How does a small helical protein hold on to a surface that is both greasy and charged? This site, on a TfoX/Sxy family protein from Actinomycetes, mixes methionines and aromatic rings with arginines, a lysine and glycine-rich loops. A partner has to cover the nonpolar parts while leaving the polar groups either paired or in water.

The target sequence is: MGDDTADRIRAMLPVPWREKAMFGGLSFMVDDKMLLNVRRGGDLLVRVDPERSEKLVAEHGVAVAEMGAGRSMGPSWLTVPAEQFAGDEQLRVWLDEALAFNRQAVAHPRRRR

The starting design, a 70-residue minibinder, is: QNLFALAESPEEFVELRIEGYDIVEKHGVDPYGEEFKAAETDDERDALLNKKLLQYEDEFIRAREARLAQ

Predicted complex (target, then binder):
């Protein structure tokens, strides 16, 4: 059940967001970019700085996400099992990683306007 | 035809699926609806999304072109 996880994220996010159904779960969108997705099974799909990916994988024992037929989503996309965000301080670590990368994309604006 | 085969990298594959969800939702398809909930795997869900998205192929391709031009 992912409802508790979504409520925790709603309480902790320090910026405006939108929620969208995607990937069989609930995506939190910040600045029109996916921040993370709460998967139906309770894991998070988290978008992180690809240059930090190997360190985060090694440090937390998480993995680069795959979607369909073992297809990698690339180094920015990590699957974070529930035990790696069981405490709010742990969840904040993942929110901070995702927000930091989300801000970098805005800081290099190649946006259509 | 598989519109997501246009992706040239794993990162683009993710972006194209996000774009696909945005487009079908704009046209009244409910990604929280019973048809999408019945898909049990990521592959089945992606195939369903592609099926819905084919009606809006030109819009999808133009959205991809606009993003790549950024």
């Amino acid at each position: 059940m992912g409802d508790d996880t979504a409520d925790r994220i709603r309480a902790m996010l320090p910026v405006p967001w939108r929620e969208k159904a995607m990937f069989g779960g609930l995506s939190f969108m910040v600045d029109d970019k996916m921040l993370l997705n709460v998967r139906r099974g309770g894991d998070l799909l988290v978008r992180v700085d690809p240059e930090r990916s190997e360190k985060l994988v090694a440090e937390h024992g998480v993995a680069v996400a795959e979607m369909g037929a073992g297809r990698s989503m690339g180094p920015s996309w990590l699957t974070v099992p529930a035990e790696q965000f069981a405490g709010d301080e742990q969840l904040r670590v993942w929110l901070d990683e995702a927000l930091a990368f989300n801000r970098q994309a805005v800081a290099h604006p190649r946006r259509r306007r | 035809q598989n519109l997501f085969a246009l992706a040239e990298s794993p990162e683009e594959f993710v972006e194209l699926r996000i774009e696909g969800y945005d487009i079908v939702e704009k046209h009244g398809v409910d990604p929280y609806g019973e048809e999408f909930k019945a898909a049990e795997t990521d592959d089945e869900r992606d195939a369903l999304l592609n099926k819905k998205l084919l009606q809006y192929e030109d819009e999808f391709i133009r959205a991809r072109e606009a993003r790549l031009a950024q």

Every structure and binding change here is a computational prediction, and none has been measured. Each step makes one or two swaps in the binder and compares the result with the current lead, the best design so far.

Step 1 pairs Y32N with R45Y, and the predicted classification is affinity-neutral. In a binder loop, Tyr32 lies against the target's Ala21 and Leu26, while Asn reaches only Ala21. In helix 3, Tyr45 keeps Arg45's contact with the target's Gly24, loses Phe23, and removes a positive charge from beside the target's Arg39. Reduced repulsion may offset reduced packing. Neither swap is kept.

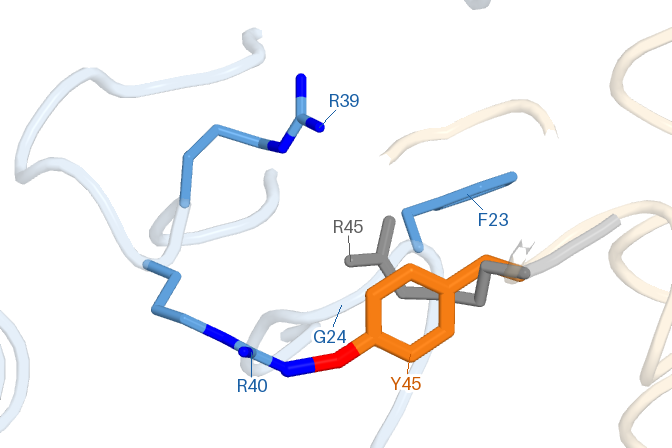
R45Y near the target's Phe23, Gly24, Arg39 and Arg40, with the old side chain gray, the new one orange and target residues blue. These views use one predicted model apiece and draw its polar contacts as dashes; the discussion ignores those that don't recur across predictions.

What Y32F does in step 2 is leave predicted binding about where it was. The ring still covers the target's Ala21 and Leu26 and adds Gly25, so the tyrosine hydroxyl seems to contribute little. The lead is unchanged.

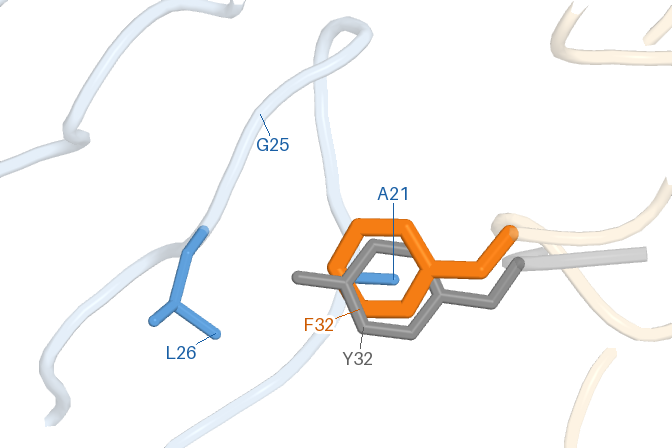
Y32F beside the target's Ala21, Gly25 and Leu26.

Carrying I18V and D42S in step 3, the binder is predicted to bind far worse than the current lead. Ile18, in helix 1, nestles among the target's Met22, Phe23 and Met34. Asp42, in helix 3, forms a salt bridge with the target's Arg39 and touches Met67. The variant cannot be placed reliably, but valine offers less nonpolar surface and serine has no charge, so either could be responsible.

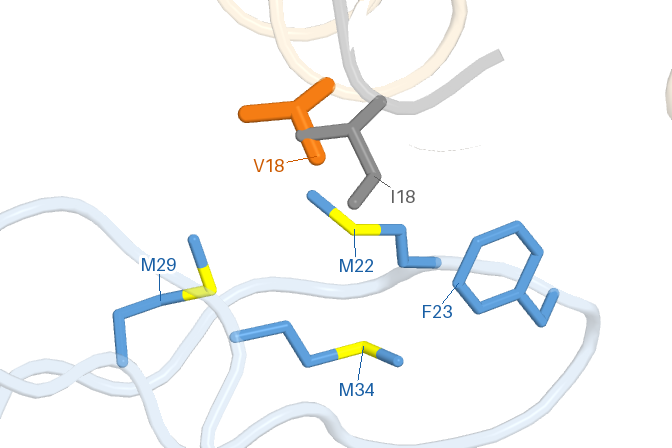
I18V among the target's Met22, Phe23, Met29 and Met34.

On the prediction for step 4, D43Y with Q70R would make binding weaker. Asp43 sits against the target's Gly68 and hydrogen-bonds to the backbone of Ala69, while the binder's terminal Gln70 only grazes the target's Arg112. The new binding geometry is uncertain. A bulky ring may fit that loop poorly, or the added arginine may be repelled.

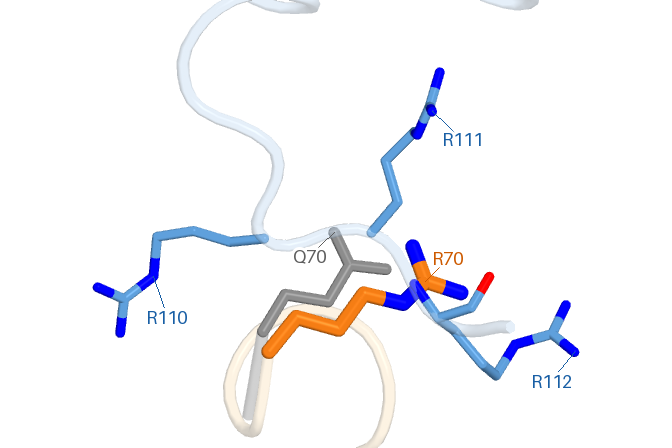
Q70R near the target's Arg110, Arg111 and Arg112, with the variant laid onto the earlier design's pose.

In step 5, P31T appears inconsequential for predicted binding. The binder's loop residue Pro31 rests on the target's Ala21, which threonine merely brushes. That contact probably matters little, and the proline stays.

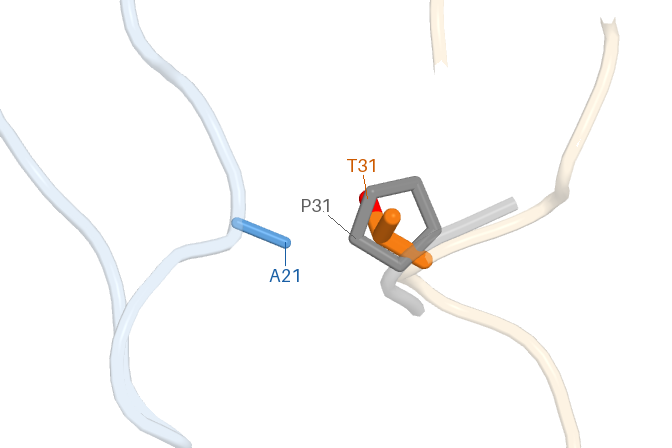
P31T next to the target's Ala21.

Step 6 combines V14Y and Y21I, which are classed as strongly affinity-reducing in the prediction. Both lie in helix 1. Val14 fits against the target's Met73 and Trp77, while Tyr21 covers Met22 and Phe23 and hydrogen-bonds to the Phe23 backbone. No trustworthy arrangement emerges for the variant. Tyrosine may crowd the space valine fills, and isoleucine's side chain cannot form a hydrogen bond.

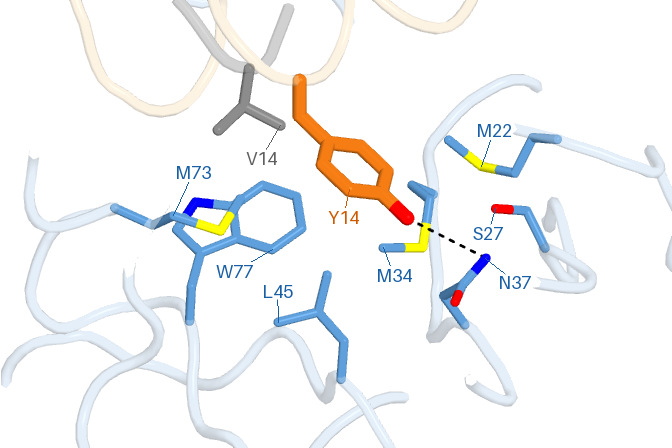
V14Y amid target residues including Met22, Met34, Met73 and Trp77.

What E11L and D42E do in step 7 is sharply reduce predicted binding. Glu11, in helix 1, only skims the target's Met73, Gly74 and Pro75. Glu42 preserves the charge that pairs with the target's Arg39 but carries it one carbon farther out. Reach may matter as well as charge, though the complex is too uncertain to clear Leu11 of blame.

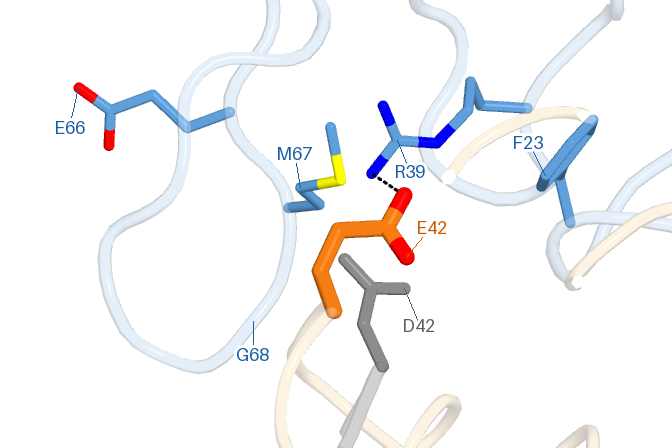
D42E near the target's Phe23, Arg39, Met67 and Gly68.

Carrying D43N alone in step 8, the binder is expected to bind worse than the current lead. Asparagine retains the contact with the target's Gly68 and the hydrogen bond to Ala69, and the binder's Pro10 even gains the target's Gly74. The contacts therefore do not explain the loss. Aspartate's charge may strengthen the hydrogen bond or suit this arginine-rich surface.

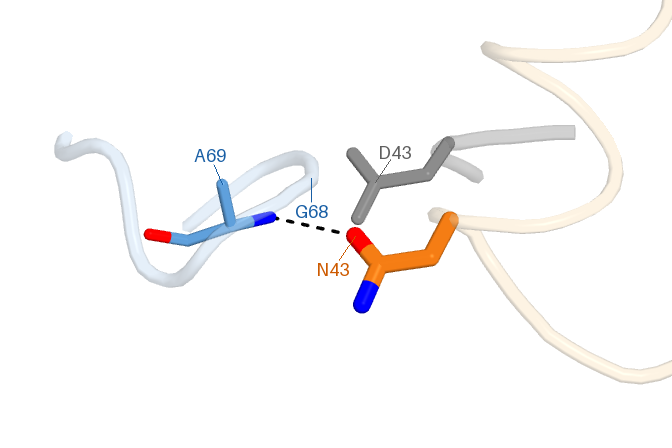
D43N beside the target's Gly68 and Ala69.

On the prediction for step 9, I18K with Y32H would make binding much weaker. The variant finds no dependable position. Lysine puts a charge where Ile18 meets the target's Met22, Phe23 and Met34, and burying an unpaired charge is costly. That is the likelier cause, although histidine also replaces the ring lying on the target's Ala21 and Leu26.

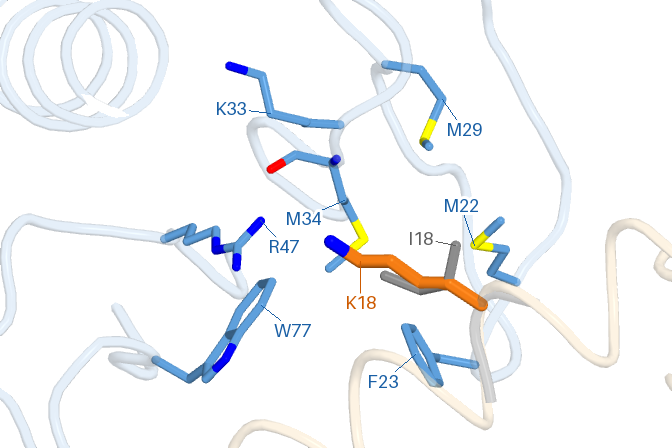
I18K near the target's Met22, Phe23, Met34 and Arg47, with the variant laid onto the earlier design's pose.

In step 10, E11K with R45K appears detrimental to predicted binding. Lys11 reverses a charge at the rim of the site. Lys45 keeps the positive charge near the target's Arg39 but lacks arginine's flat tip, which may help it lie on Phe23 and Gly24. With the new placement unresolved, both explanations remain guesses.

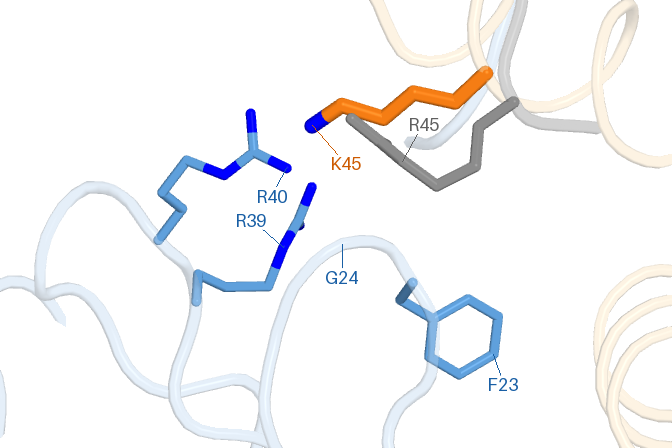
R45K near the target's Phe23, Gly24, Arg39 and Arg40.

Step 11 tries Y32G, and the predicted classification is strongly affinity-enhancing. Without its ring, the position loses the target's Leu26 and hardly reaches Ala21, so added contact cannot account for the gain. Glycine allows backbone angles that other residues resist, which may let the binder's loop settle more comfortably. This variant becomes the current lead.

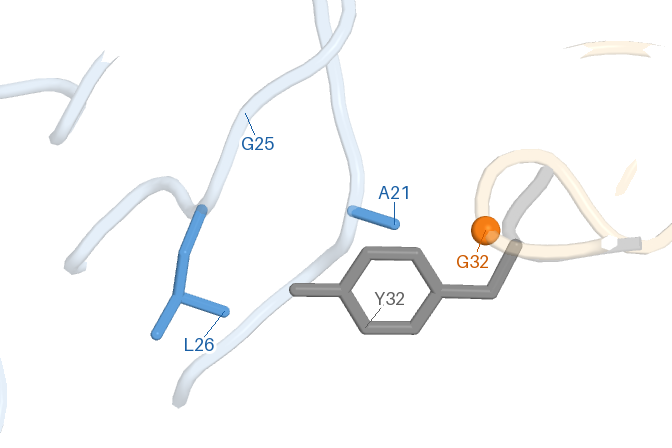
Y32G beside the target's Ala21, Gly25 and Leu26.

What Y21M and E25P do in step 12 is cut predicted binding severely. Methionine gives up Tyr21's ring and its hydrogen bond to the target's Phe23 backbone. Proline removes Glu25's salt bridge with the target's Lys20 and may distort helix 1. The modelled complex is unreliable, and any of these losses could contribute.

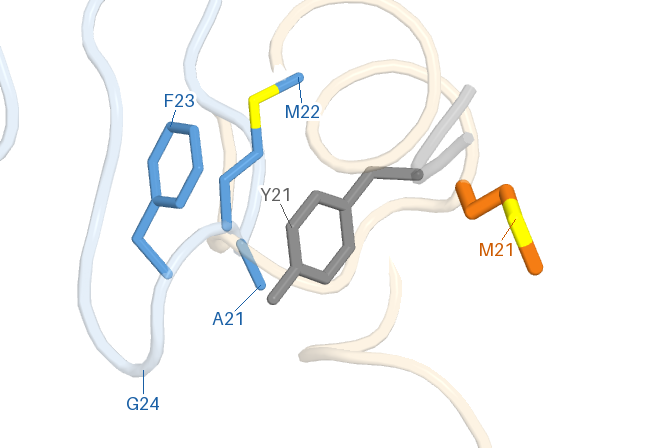
Y21M near the target's Ala21, Met22, Phe23 and Gly24, with the variant laid onto the earlier design's pose.

Carrying L16D and R17L in step 13, the binder is predicted to bind better than the current lead. Position 16 of helix 1 makes no lasting target contact either way. Arg17 lies on the target's Phe23 and Met67, whereas leucine keeps only Phe23. Elsewhere, the binder's Phe13 picks up Met67, its Pro10 reaches Gly74, and its Ala39 backbone hydrogen-bonds to Arg40. Leucine plausibly suits this greasy patch, and both swaps make the binder more negative against a positive site. Their shares cannot be separated, and both are carried forward.

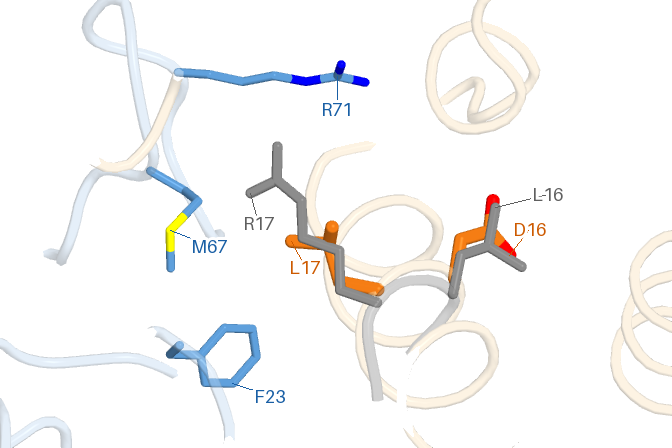
R17L and L16D, shown with the target's Phe23, Met67 and Arg71.

On the prediction for step 14, A7I with L17I would make binding weaker. Ile7, in a binder loop, makes a backbone hydrogen bond to the target's Arg71, which alanine only grazes. Ile17 touches the target's Met67 as well as Phe23, while the binder's Pro10 loses Gly74. The contacts give no clear reason, but isoleucine branches close to the backbone and may suit the helix less well than leucine.

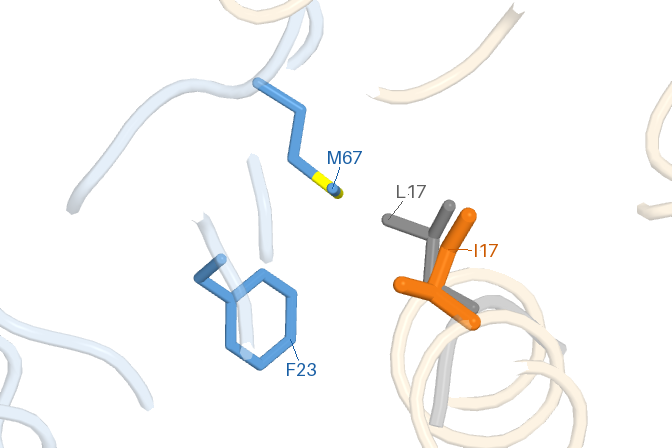
L17I against the target's Phe23 and Met67.

In step 15, L17V with D43E appears detrimental to predicted binding. Valine still meets the target's Phe23, but is smaller than leucine and branched like isoleucine. Glu43 stays by the target's Gly68 yet loses the hydrogen bond to Ala69. Together with step 8, this suggests that position 43 needs both aspartate's charge and its short reach, though valine may share the cost.

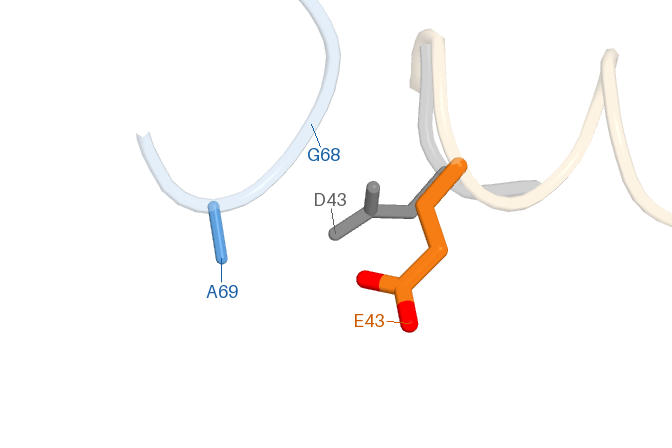
D43E beside the target's Gly68 and Ala69.

Step 16 joins E15I to D42Q, and the prediction classes the pair as strongly affinity-reducing. In helix 1, position 15 trades a salt bridge with the target's Arg47 for contact with His108. Gln42 loses aspartate's salt bridge to Arg39, its contact with Met67 and the hydrogen bond it makes in the lead to the Gly68 backbone. It only brushes the target, and the loss of charge pairing at both positions probably explains the drop.

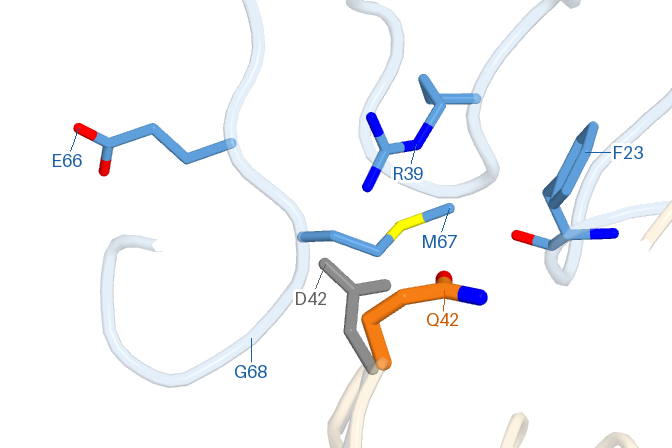
D42Q near the target's Phe23, Arg39, Met67 and Gly68.

What K37E does in step 17 is leave predicted binding essentially as it was. Lys37, in helix 2, hydrogen-bonds through its backbone to the target's Arg40, and glutamate forms a salt bridge there instead. One interaction seems simply to replace another, so the lead keeps lysine.

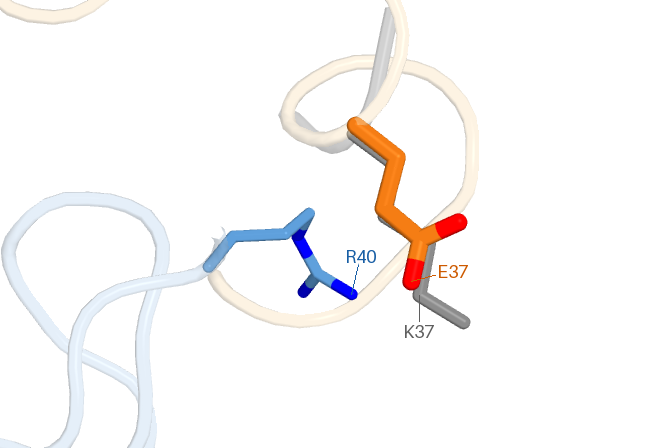
K37E next to the target's Arg40.

Carrying D46I and K52H in step 18, the binder is expected to bind better than the current lead. Both are in helix 3. Asp46 scarcely reaches the target's Met67, whereas isoleucine settles against it. Position 52 stays clear of the target, and the binder's Pro10 loses the target's Gly74. Placing a hydrocarbon beside methionine is the natural explanation, though it is not tested alone. Both swaps join the lead.

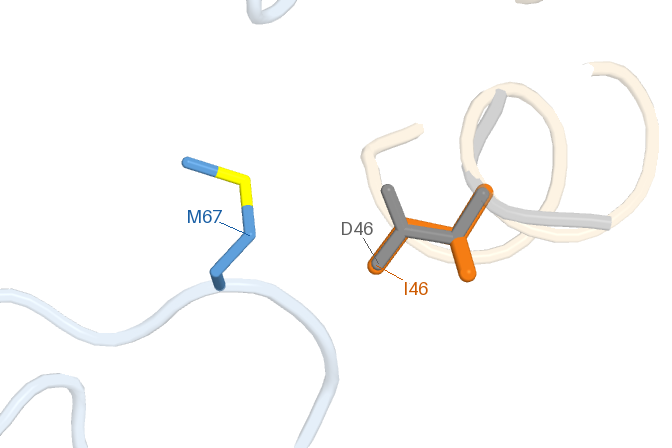
D46I beside the target's Met67.

On the prediction for step 19, F13W with G32L would make binding far weaker. In helix 1, tryptophan touches the target's Met67 and Arg71 just as phenylalanine does. Leu32 restores contact with the target's Ala21 and the binder's Ile18 regains Phe23, but Lys37 loses its hydrogen bond to Arg40. Giving up glycine may undo the gain of step 11, although the larger ring could also hurt. Neither swap is kept.

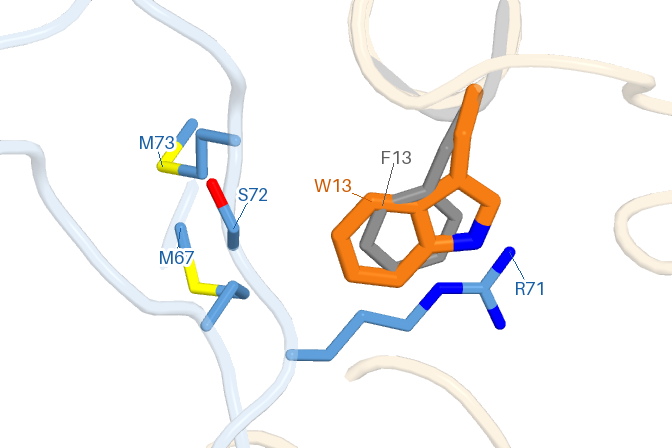
F13W near the target's Met67, Arg71, Ser72 and Met73.

The best design overall comes from step 18 and carries L16D, R17L, Y32G, D46I and K52H. Its interface is modelled with confidence, and it is predicted to bind far better than the starting design.

Its sequence is: QNLFALAESPEEFVEDLIEGYDIVEKHGVDPGGEEFKAAETDDERIALLNKHLLQYEDEFIRAREARLAQ

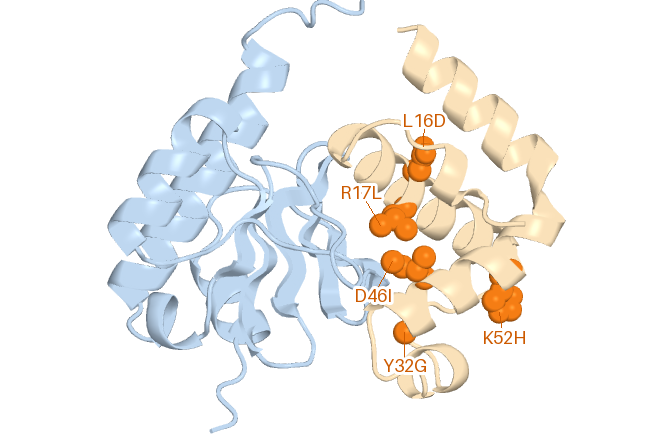
The whole final complex, with the target pale blue, the binder pale orange and the side chains that differ from the start as orange spheres.

For this target, the predictions favor a nonpolar face on helix 1: Val14 against the target's Met73 and Trp77, Leu17 against Phe23 and Met67, Ile18 against Met22 and Met34, and Tyr21 reaching the Phe23 backbone. The binder's Phe13 and Ile46 complete the cover over the target's Met67. Around this core they favor acids, with the binder's Glu15 facing Arg47, Asp22 and Glu25 facing Lys20, Asp42 facing Arg39, and Asp43 meeting the Ala69 backbone. At binder position 32 they favor glycine, even though it makes less contact.

They argue against charge at binder position 18, bulk at 14, losing the ring at 21, isoleucine or valine at 17, and lengthening or neutralizing the aspartates at 42 and 43. Most of these warnings rest on paired swaps, so the firmest guidance comes from single ones: keep Gly32 and Asp43, and do not assume that an extra contact will improve predicted binding.